# Side-chain replacements in an antibody Fv against acetone carboxylase

The target is acetone carboxylase, possibly a single domain of it: MSFDDEPVQCSRKGCRAPAEWVLVWNNPKIHTPDRRKTWMACGEHRDYLSEFLDIRGFLREVVPFSEFEG

The starting Fv, with each chain numbered sequentially rather than by an antibody scheme: VH: EVQLVESGGGLVQPGGSLRLSCAASGFTVSNFFMNWVRQAPGKGLEWVGEIEQLGDDITTHYAESVKGRFTISRDDSKNSLYLQMNSLKTEDTAVYYCARLNLPSGFGGNPYYYMDPWGQGTTVTVSS VL: DIVMTQTPLSLSVTPGQPASISCKSSQSVLGNLKKNYLNWVLQKPGQSPQRLIYEASNRDSGVPDRFSGSGSGTDFTLKISRVEAEDVGVYYCMQYYYTVTFGQGTKLEIK

The two are predicted to dock like this:
Amino acid sequence: MSFDDEPVQCSRKGCRAPAEWVLVWNNPKIHTPDRRKTWMACGEHRDYLSEFLDIRGFLREVVPFSEFEG
Amino acid sequence: EVQLVESGGGLVQPGGSLRLSCAASGFTVSNFFMNWVRQAPGKGLEWVGEIEQLGDDITTHYAESVKGRFTISRDDSKNSLYLQMNSLKTEDTAVYYCARLNLPSGFGGNPYYYMDPWGQGTTVTVSS
Amino acid sequence: DIVMTQTPLSLSVTPGQPASISCKSSQSVLGNLKKNYLNWVLQKPGQSPQRLIYEASNRDSGVPDRFSGSGSGTDFTLKISRVEAEDVGVYYCMQYYYTVTFGQGTKLEIK
């Protein structure tokens, strides 16, 4: 049975909305450049979460959830 | 309405300690970067440090001038922010503000603005 | 840390005349989302700081349209097309990319 059928939820604390976007990020103070961490975002929290990461210099990519290849 | 109220300032001798409080209403502090900013008498604004939540991780960052001496913490049950100041020096004399770092991409259309709201400030005097 | 340098440090302006304030950063404040993480704030006499401009060029709600911000990367300008008595105070540019730092402030007075 595929585990990919389970709903993935927005990473904003307290949010239960389904993921629509993947935010790919890396904390250069503690990660090697090749490390790719991900947050998930619903449509309402995409901009908030992406800017949260970008202000810190962590944000790498923002891609639609349906197009993300793990 | 969103508000921040600082308290806990006072007169303290060099080498002493003091704990400042910042009570928030109208928003949840854990959803934002929360900051301390200070202003020495007759001087400009100086950022002191921040506390943030990145997923489940709570992280803090500090200006070099206070690193190792000041600690920012948060009590989510009281919706409050704290600044513990140790090993105080005369150059730490200032009005201390807490401030929300509001992200420009707010929910529902209009962007949020940065460093809004600010509190009214609380005065710390470090003097012999 | 990113150093923010404001010029001039003070202005004395006749009411109705324009004012212009420059802010330069030691490193770019343009993020990967192509946003300039730079604000302008005003501290009126005896008050806490208040926001004016965010992301270099966007006016805060309720800020008169005589205020405008421009610039990108390392060079930023705040302009007031017609200074009024209520505009007196100290204007700061503030960057929030990586850390937070402020310019030295520009004191605006009416002559």

All structures here are computed, so every effect on binding is a prediction and not a measurement.

## VL p.Leu33Asn

VL Leu33, in CDR-L1, lies against target Ser50, Glu51, Asp54 and Leu59, and its backbone hydrogen-bonds to Asp54. What happens to binding when it becomes asparagine?

It likely falls sharply, and the starting design remains the baseline, the best design so far. The variant cannot be placed reliably on the target. A small polar amide probably cannot fill the surface that leucine covers.

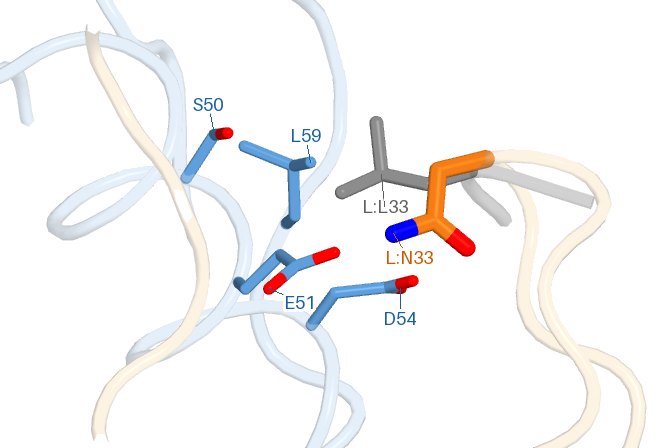
VL p.Leu33Asn is overlaid on the baseline pose, with the old side chain gray, the new one orange, and target Ser50, Glu51, Asp54 and Leu59 blue. Only one of the repeated predictions is pictured each time, with dashes for its possible hydrogen bonds; the text goes by what most predictions agree on, which may be fewer bonds.

## VL p.Tyr98Lys

VL Tyr98, in CDR-L3, rests on target Arg56 and shares a backbone-to-backbone hydrogen bond with target Ile55. With lysine here, would the Fv lose grip?

No, its grip is predicted to tighten, and this variant becomes the baseline. Lysine keeps the backbone bond and lies against target Gly57, while VH Tyr113 gains contact with target Glu51. No new salt bridge appears, so the benefit may come from a flexible side chain fitting better where the target helix ends.

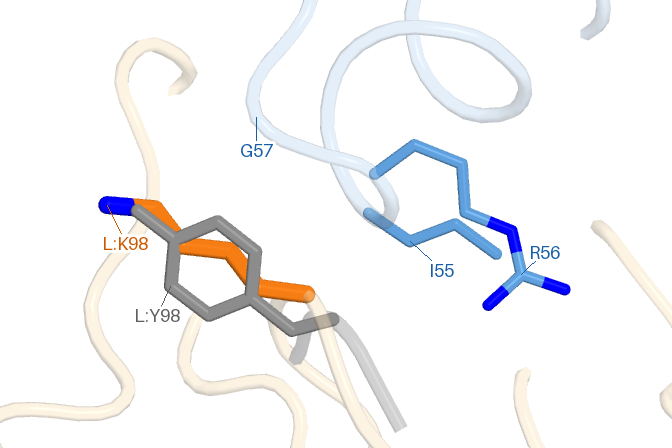
VL p.Tyr98Lys is shown with target Ile55, Arg56 and Gly57.

## VL p.Leu33His

VL Leu33 still spans target Ser50, Glu51, Asp54 and Leu59. How is binding affected by histidine in its place?

Very negatively, by prediction, so leucine stays. No dependable bound arrangement emerges. Histidine offers more bulk than asparagine but is flat and polar, which suggests that this site needs leucine's shape or hydrophobicity.

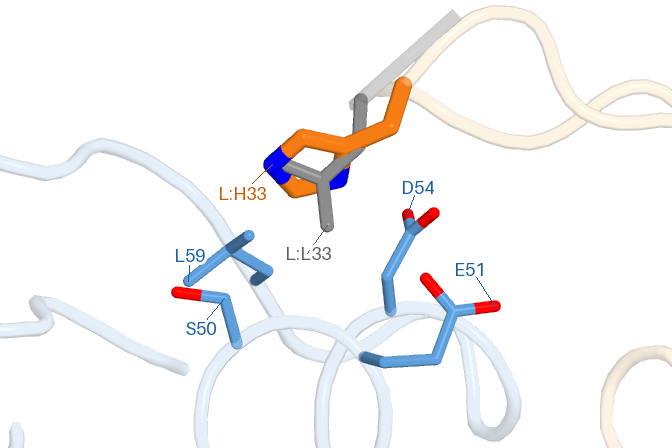
VL p.Leu33His is shown with target Ser50, Glu51, Asp54 and Leu59.

## VH p.Tyr113Trp

VH Tyr113, in CDR-H3, touches target Glu51. What happens to binding in the tryptophan variant?

It likely stays put, and the baseline is unchanged. The larger ring reaches target Tyr48, Glu51, Phe52 and Ile55 and hydrogen-bonds to Glu51, while VH Pro104 gains contact with target Tyr48. These added contacts do not explain the flat result.

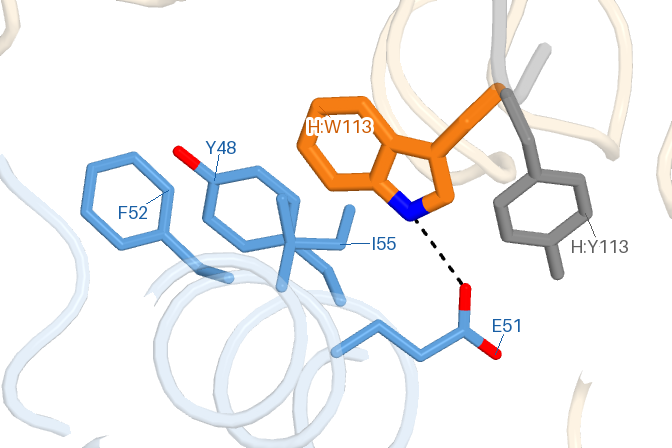
VH p.Tyr113Trp is shown with target Tyr48, Glu51, Phe52 and Ile55.

## VL p.Tyr97Ser

VL Tyr97, in CDR-L3, leans on Ile55 of the target helix. If the serine variant were made, would it lose grip?

Yes, its grip is expected to loosen, so tyrosine is kept. Serine only grazes target Ile55. VH Tyr113 gains a hydrogen bond to the backbone of target Phe52, but that apparently cannot make up for losing the ring's broad surface.

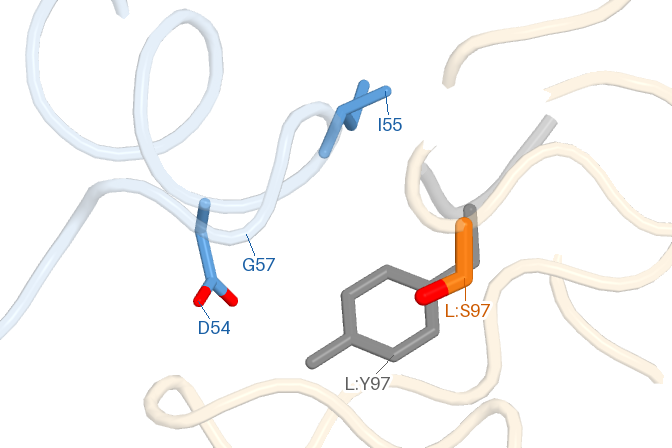
VL p.Tyr97Ser is shown with target Asp54, Ile55 and Gly57.

## VL p.Tyr97Thr

Threonine, one methyl group larger than serine, now replaces the VL Tyr97 ring that meets target Ile55. How is binding affected?

Negatively, in the model, and the baseline stands. Threonine hardly reaches target Ile55, and VL Lys98 loses its contact with target Gly57. A short branched side chain seems a poor substitute for the ring.

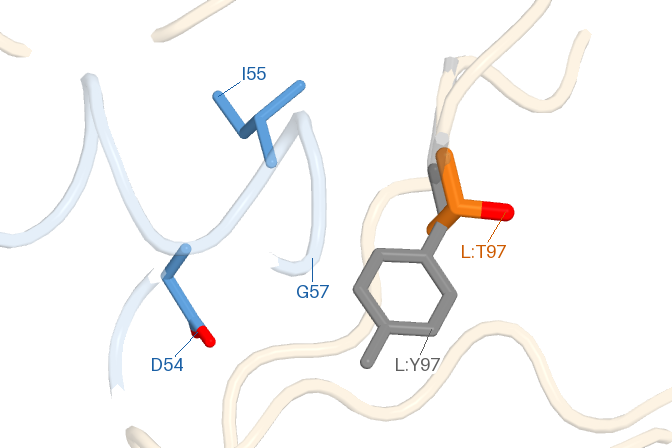
VL p.Tyr97Thr is shown with target Asp54, Ile55 and Gly57.

## VL p.Tyr37Glu

VL Tyr37, in CDR-L1, hydrogen-bonds to target Asp54 and presses against both Asp54 and Ile55. What happens to binding with glutamate here?

It likely drops steeply, and the replacement is set aside. The model finds no convincing placement for this Fv. A charged glutamate cannot donate tyrosine's hydrogen bond, and it would probably be repelled by target Asp54 and nearby Glu51.

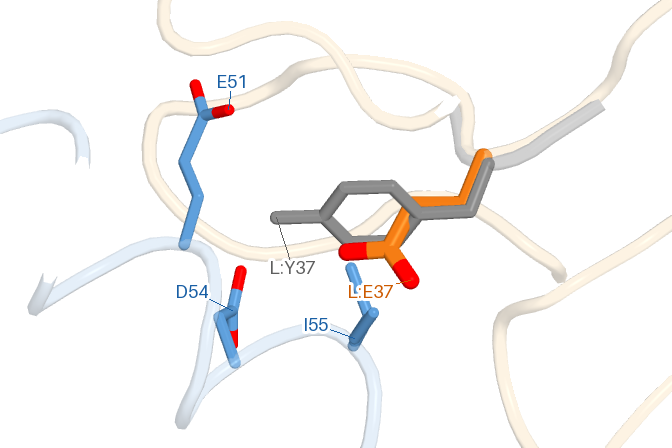
VL p.Tyr37Glu is overlaid on the baseline pose beside target Glu51, Asp54 and Ile55.

## VL p.Tyr96Met

VL Tyr96, in CDR-L3, also sits against target Ile55. Would a methionine variant lose grip?

Yes, its modeled grip loosens, so tyrosine stays. Methionine still touches target Ile55, and the contacts alone do not account for the loss. A rigid ring may support the isoleucine better than a flexible chain does.

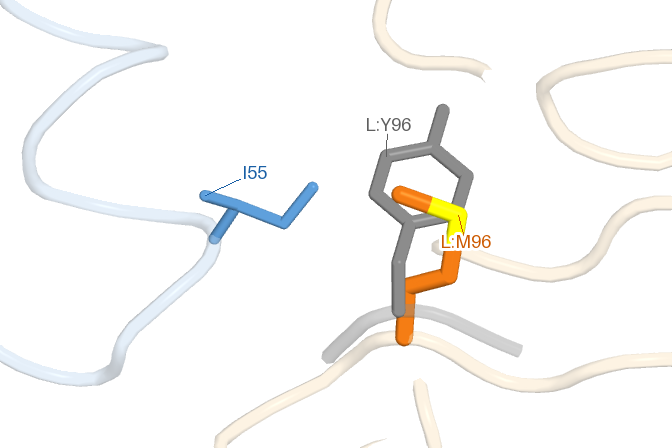
VL p.Tyr96Met is shown with target Ile55.

## VL p.Lys35Glu

VL Lys35, in CDR-L1, lies along target Glu51 and forms a salt bridge with it. How is binding affected by a change to glutamate?

The predicted effect is negative, and lysine is retained. The salt bridge gives way to two carboxylates close together. Lost attraction and added repulsion are the likely causes.

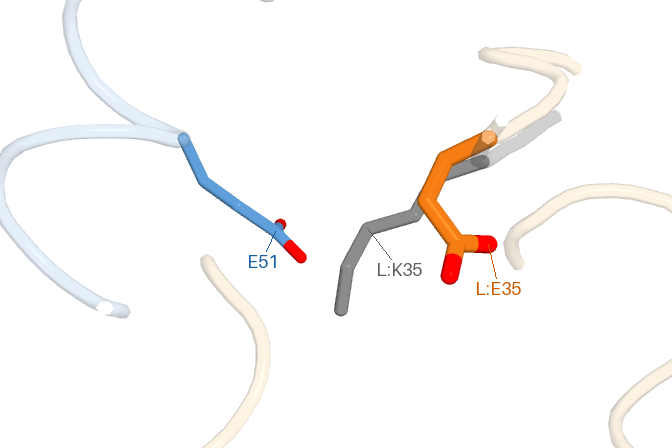
VL p.Lys35Glu is shown with target Glu51.

## VL p.Tyr37Leu

VL Tyr37 covers target Asp54 and Ile55 and hydrogen-bonds to the aspartate. What happens to binding in the leucine variant?

It likely goes far down, leaving the baseline as it is. Leucine keeps contact with target Ile55 but loses both interactions with Asp54, while VH His61, in the framework, gains a hydrogen bond to target Lys29. Together with the glutamate trial, this suggests that the position needs tyrosine's reach and its hydrogen-bond donor.

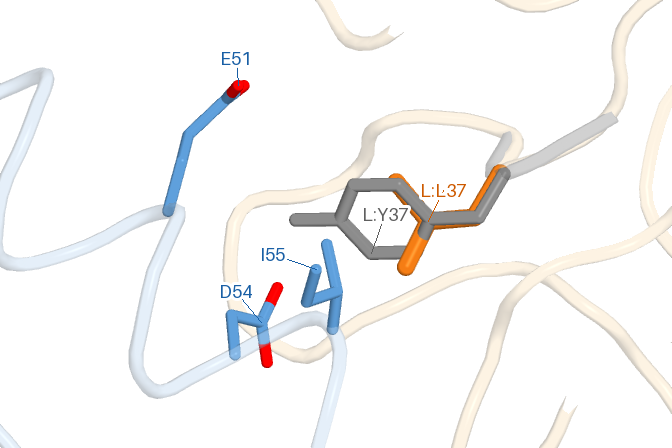
VL p.Tyr37Leu is shown with target Glu51, Asp54 and Ile55.

## VH p.Gln53Trp

VH Gln53, in CDR-H2, only brushes target Phe52. If it became tryptophan, would the Fv lose grip?

No, its predicted grip stays about the same, and glutamine is kept. Tryptophan makes equally little contact with target Phe52. The position probably lies too far toward the edge of the interface for added bulk to matter.

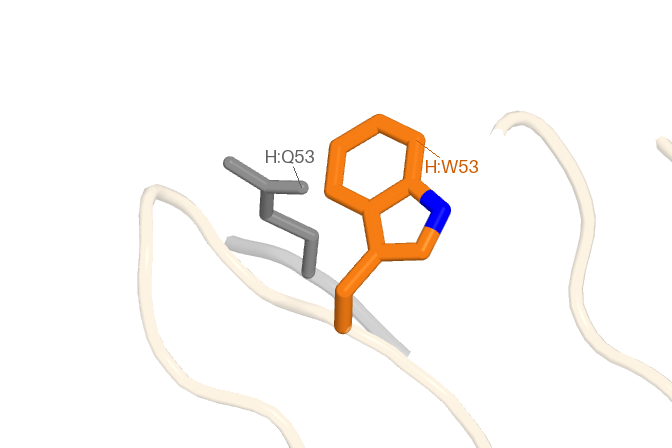
VH p.Gln53Trp is shown with no target residue near enough to draw.

## VL p.Tyr97Leu

Leucine, a hydrophobic residue, now replaces VL Tyr97 where it meets target Ile55. How is binding affected?

Negatively, according to the prediction, so tyrosine remains. Unlike serine and threonine, leucine preserves the contact with target Ile55, yet that is not enough. All three replacements lack the aromatic ring, so its size and flat shape are plausibly what this site favors.

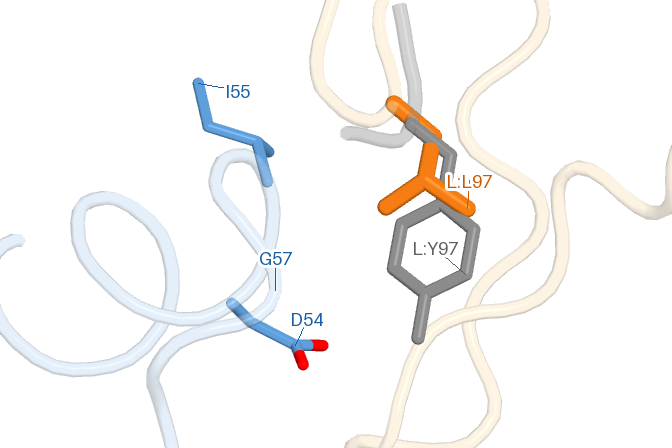
VL p.Tyr97Leu is shown with target Asp54, Ile55 and Gly57.

## VH p.Leu103Ala

VH Leu103, in CDR-H3, rests against target Tyr48. What happens to binding when it is trimmed to alanine?

It likely changes little, and the baseline keeps leucine. Alanine still meets target Tyr48, which suggests that the outer part of the leucine contributes little.

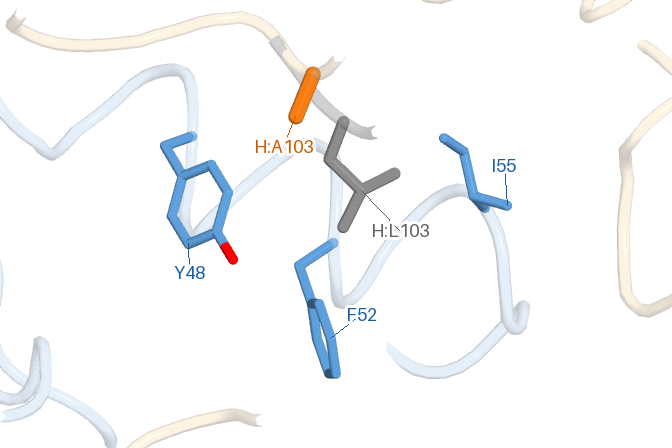
VH p.Leu103Ala is shown with target Tyr48, Phe52 and Ile55.

## VH p.Glu52Tyr

VH Glu52, in CDR-H2, lies against target Arg56 and forms a salt bridge with it. Would the tyrosine variant lose grip?

No, its grip is expected to tighten, and the replacement joins VL p.Tyr98Lys in the baseline. Tyrosine gives up the salt bridge but stays against target Arg56, and the backbone of VL Tyr96 gains a hydrogen bond to that arginine. VH Glu50 still pairs with the arginine's charge, so an aromatic surface may be worth more here than a second acid.

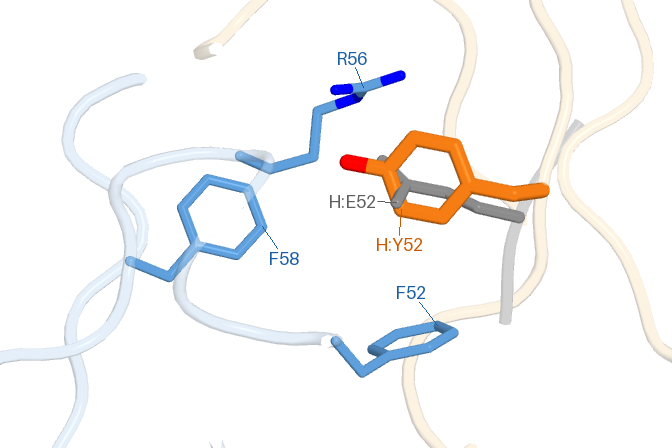
VH p.Glu52Tyr is shown with target Phe52, Arg56 and Phe58.

## VH p.Leu54Asn

In the new baseline, VH Leu54 of CDR-H2 nestles among target Trp25, Trp39 and Phe58. How is binding affected by asparagine here?

Predicted binding weakens, so leucine stays. Of the three rings, asparagine touches only target Trp39. VH Ser105 gains contact with target Asp47, while VH Tyr113 loses target Ile55. A polar amide is probably a poor match for this aromatic patch.

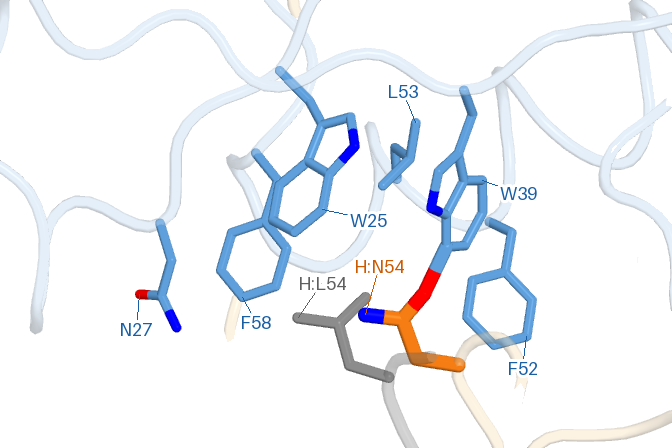
VH p.Leu54Asn is shown with target Trp25, Asn27, Trp39, Phe52, Leu53 and Phe58.

## VH p.Leu101Ile

VH Leu101, in CDR-H3, makes only glancing contact with target Ile55 and Arg56. What happens to binding in the isoleucine variant?

It likely holds steady, and the replacement is not carried forward. Isoleucine has no consistent target contact. Elsewhere, VH Asn31 gains a hydrogen bond to target Arg12, and VH Pro104 meets target Tyr48 and Phe52. Meanwhile, VH Leu103 leaves target Tyr48, VH Tyr113 leaves target Ile55, and VL Tyr96 loses its bond to target Arg56. These gains and losses may roughly cancel.

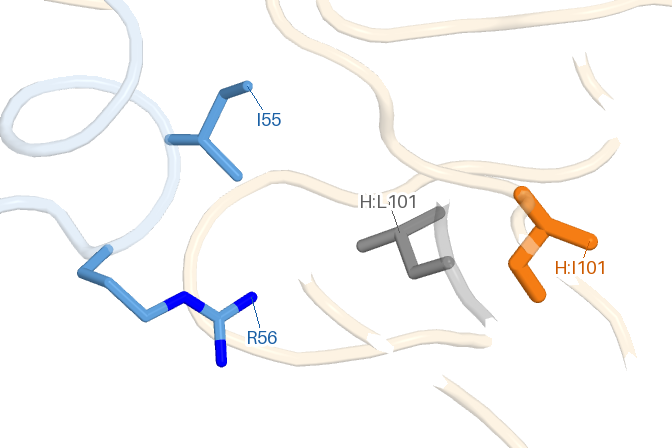
VH p.Leu101Ile is shown with target Ile55 and Arg56.

## VH p.Glu52Tyr/VL p.Tyr98Lys

The best design overall carries these two replacements: VH: EVQLVESGGGLVQPGGSLRLSCAASGFTVSNFFMNWVRQAPGKGLEWVGEIYQLGDDITTHYAESVKGRFTISRDDSKNSLYLQMNSLKTEDTAVYYCARLNLPSGFGGNPYYYMDPWGQGTTVTVSS VL: DIVMTQTPLSLSVTPGQPASISCKSSQSVLGNLKKNYLNWVLQKPGQSPQRLIYEASNRDSGVPDRFSGSGSGTDFTLKISRVEAEDVGVYYCMQYYKTVTFGQGTKLEIK

It is predicted to bind far better than the starting Fv, and its interface is modeled with confidence.

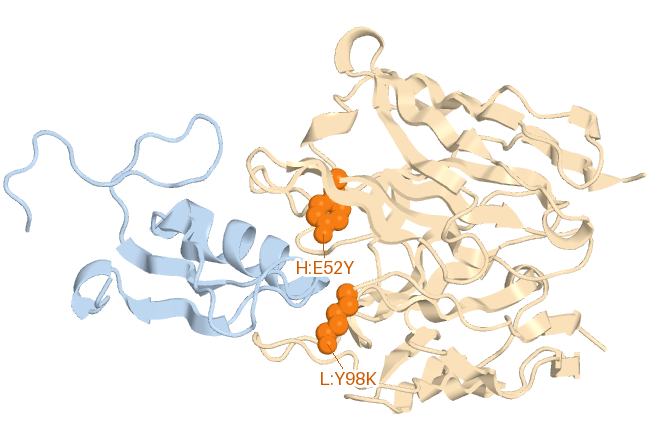
The whole complex shows the target in pale blue and the Fv in pale orange, with VH p.Glu52Tyr/VL p.Tyr98Lys as orange spheres.

The predictions favor a binder that surrounds the target helix from Tyr48 to Arg56. The most sensitive positions tested are in CDR-L1: VL Leu33 supplies a hydrophobic side chain between the helix and target Leu59, and VL Tyr37 supplies a ring and a hydrogen-bond donor for target Asp54. Nearby, target Glu51 favors the positive charge of VL Lys35.

Target Ile55 is best served by the aromatic rings of VL Tyr96 and VL Tyr97, with lysine preferred to tyrosine at VL position 98. Target Arg56 favors VH Tyr52 alongside the salt bridge from VH Glu50, which is itself untested. The target's Trp25, Trp39 and Phe58 favor the hydrophobic VH Leu54.

The predictions argue against polar replacements for VL Leu33 or VH Leu54, acids facing target Glu51 or Asp54, and removal of the rings at VL positions 37, 96 and 97. The replacements tried at VH positions 53, 101, 103 and 113 make little predicted difference, so extra bulk or extra contacts alone are no reason to expect tighter binding.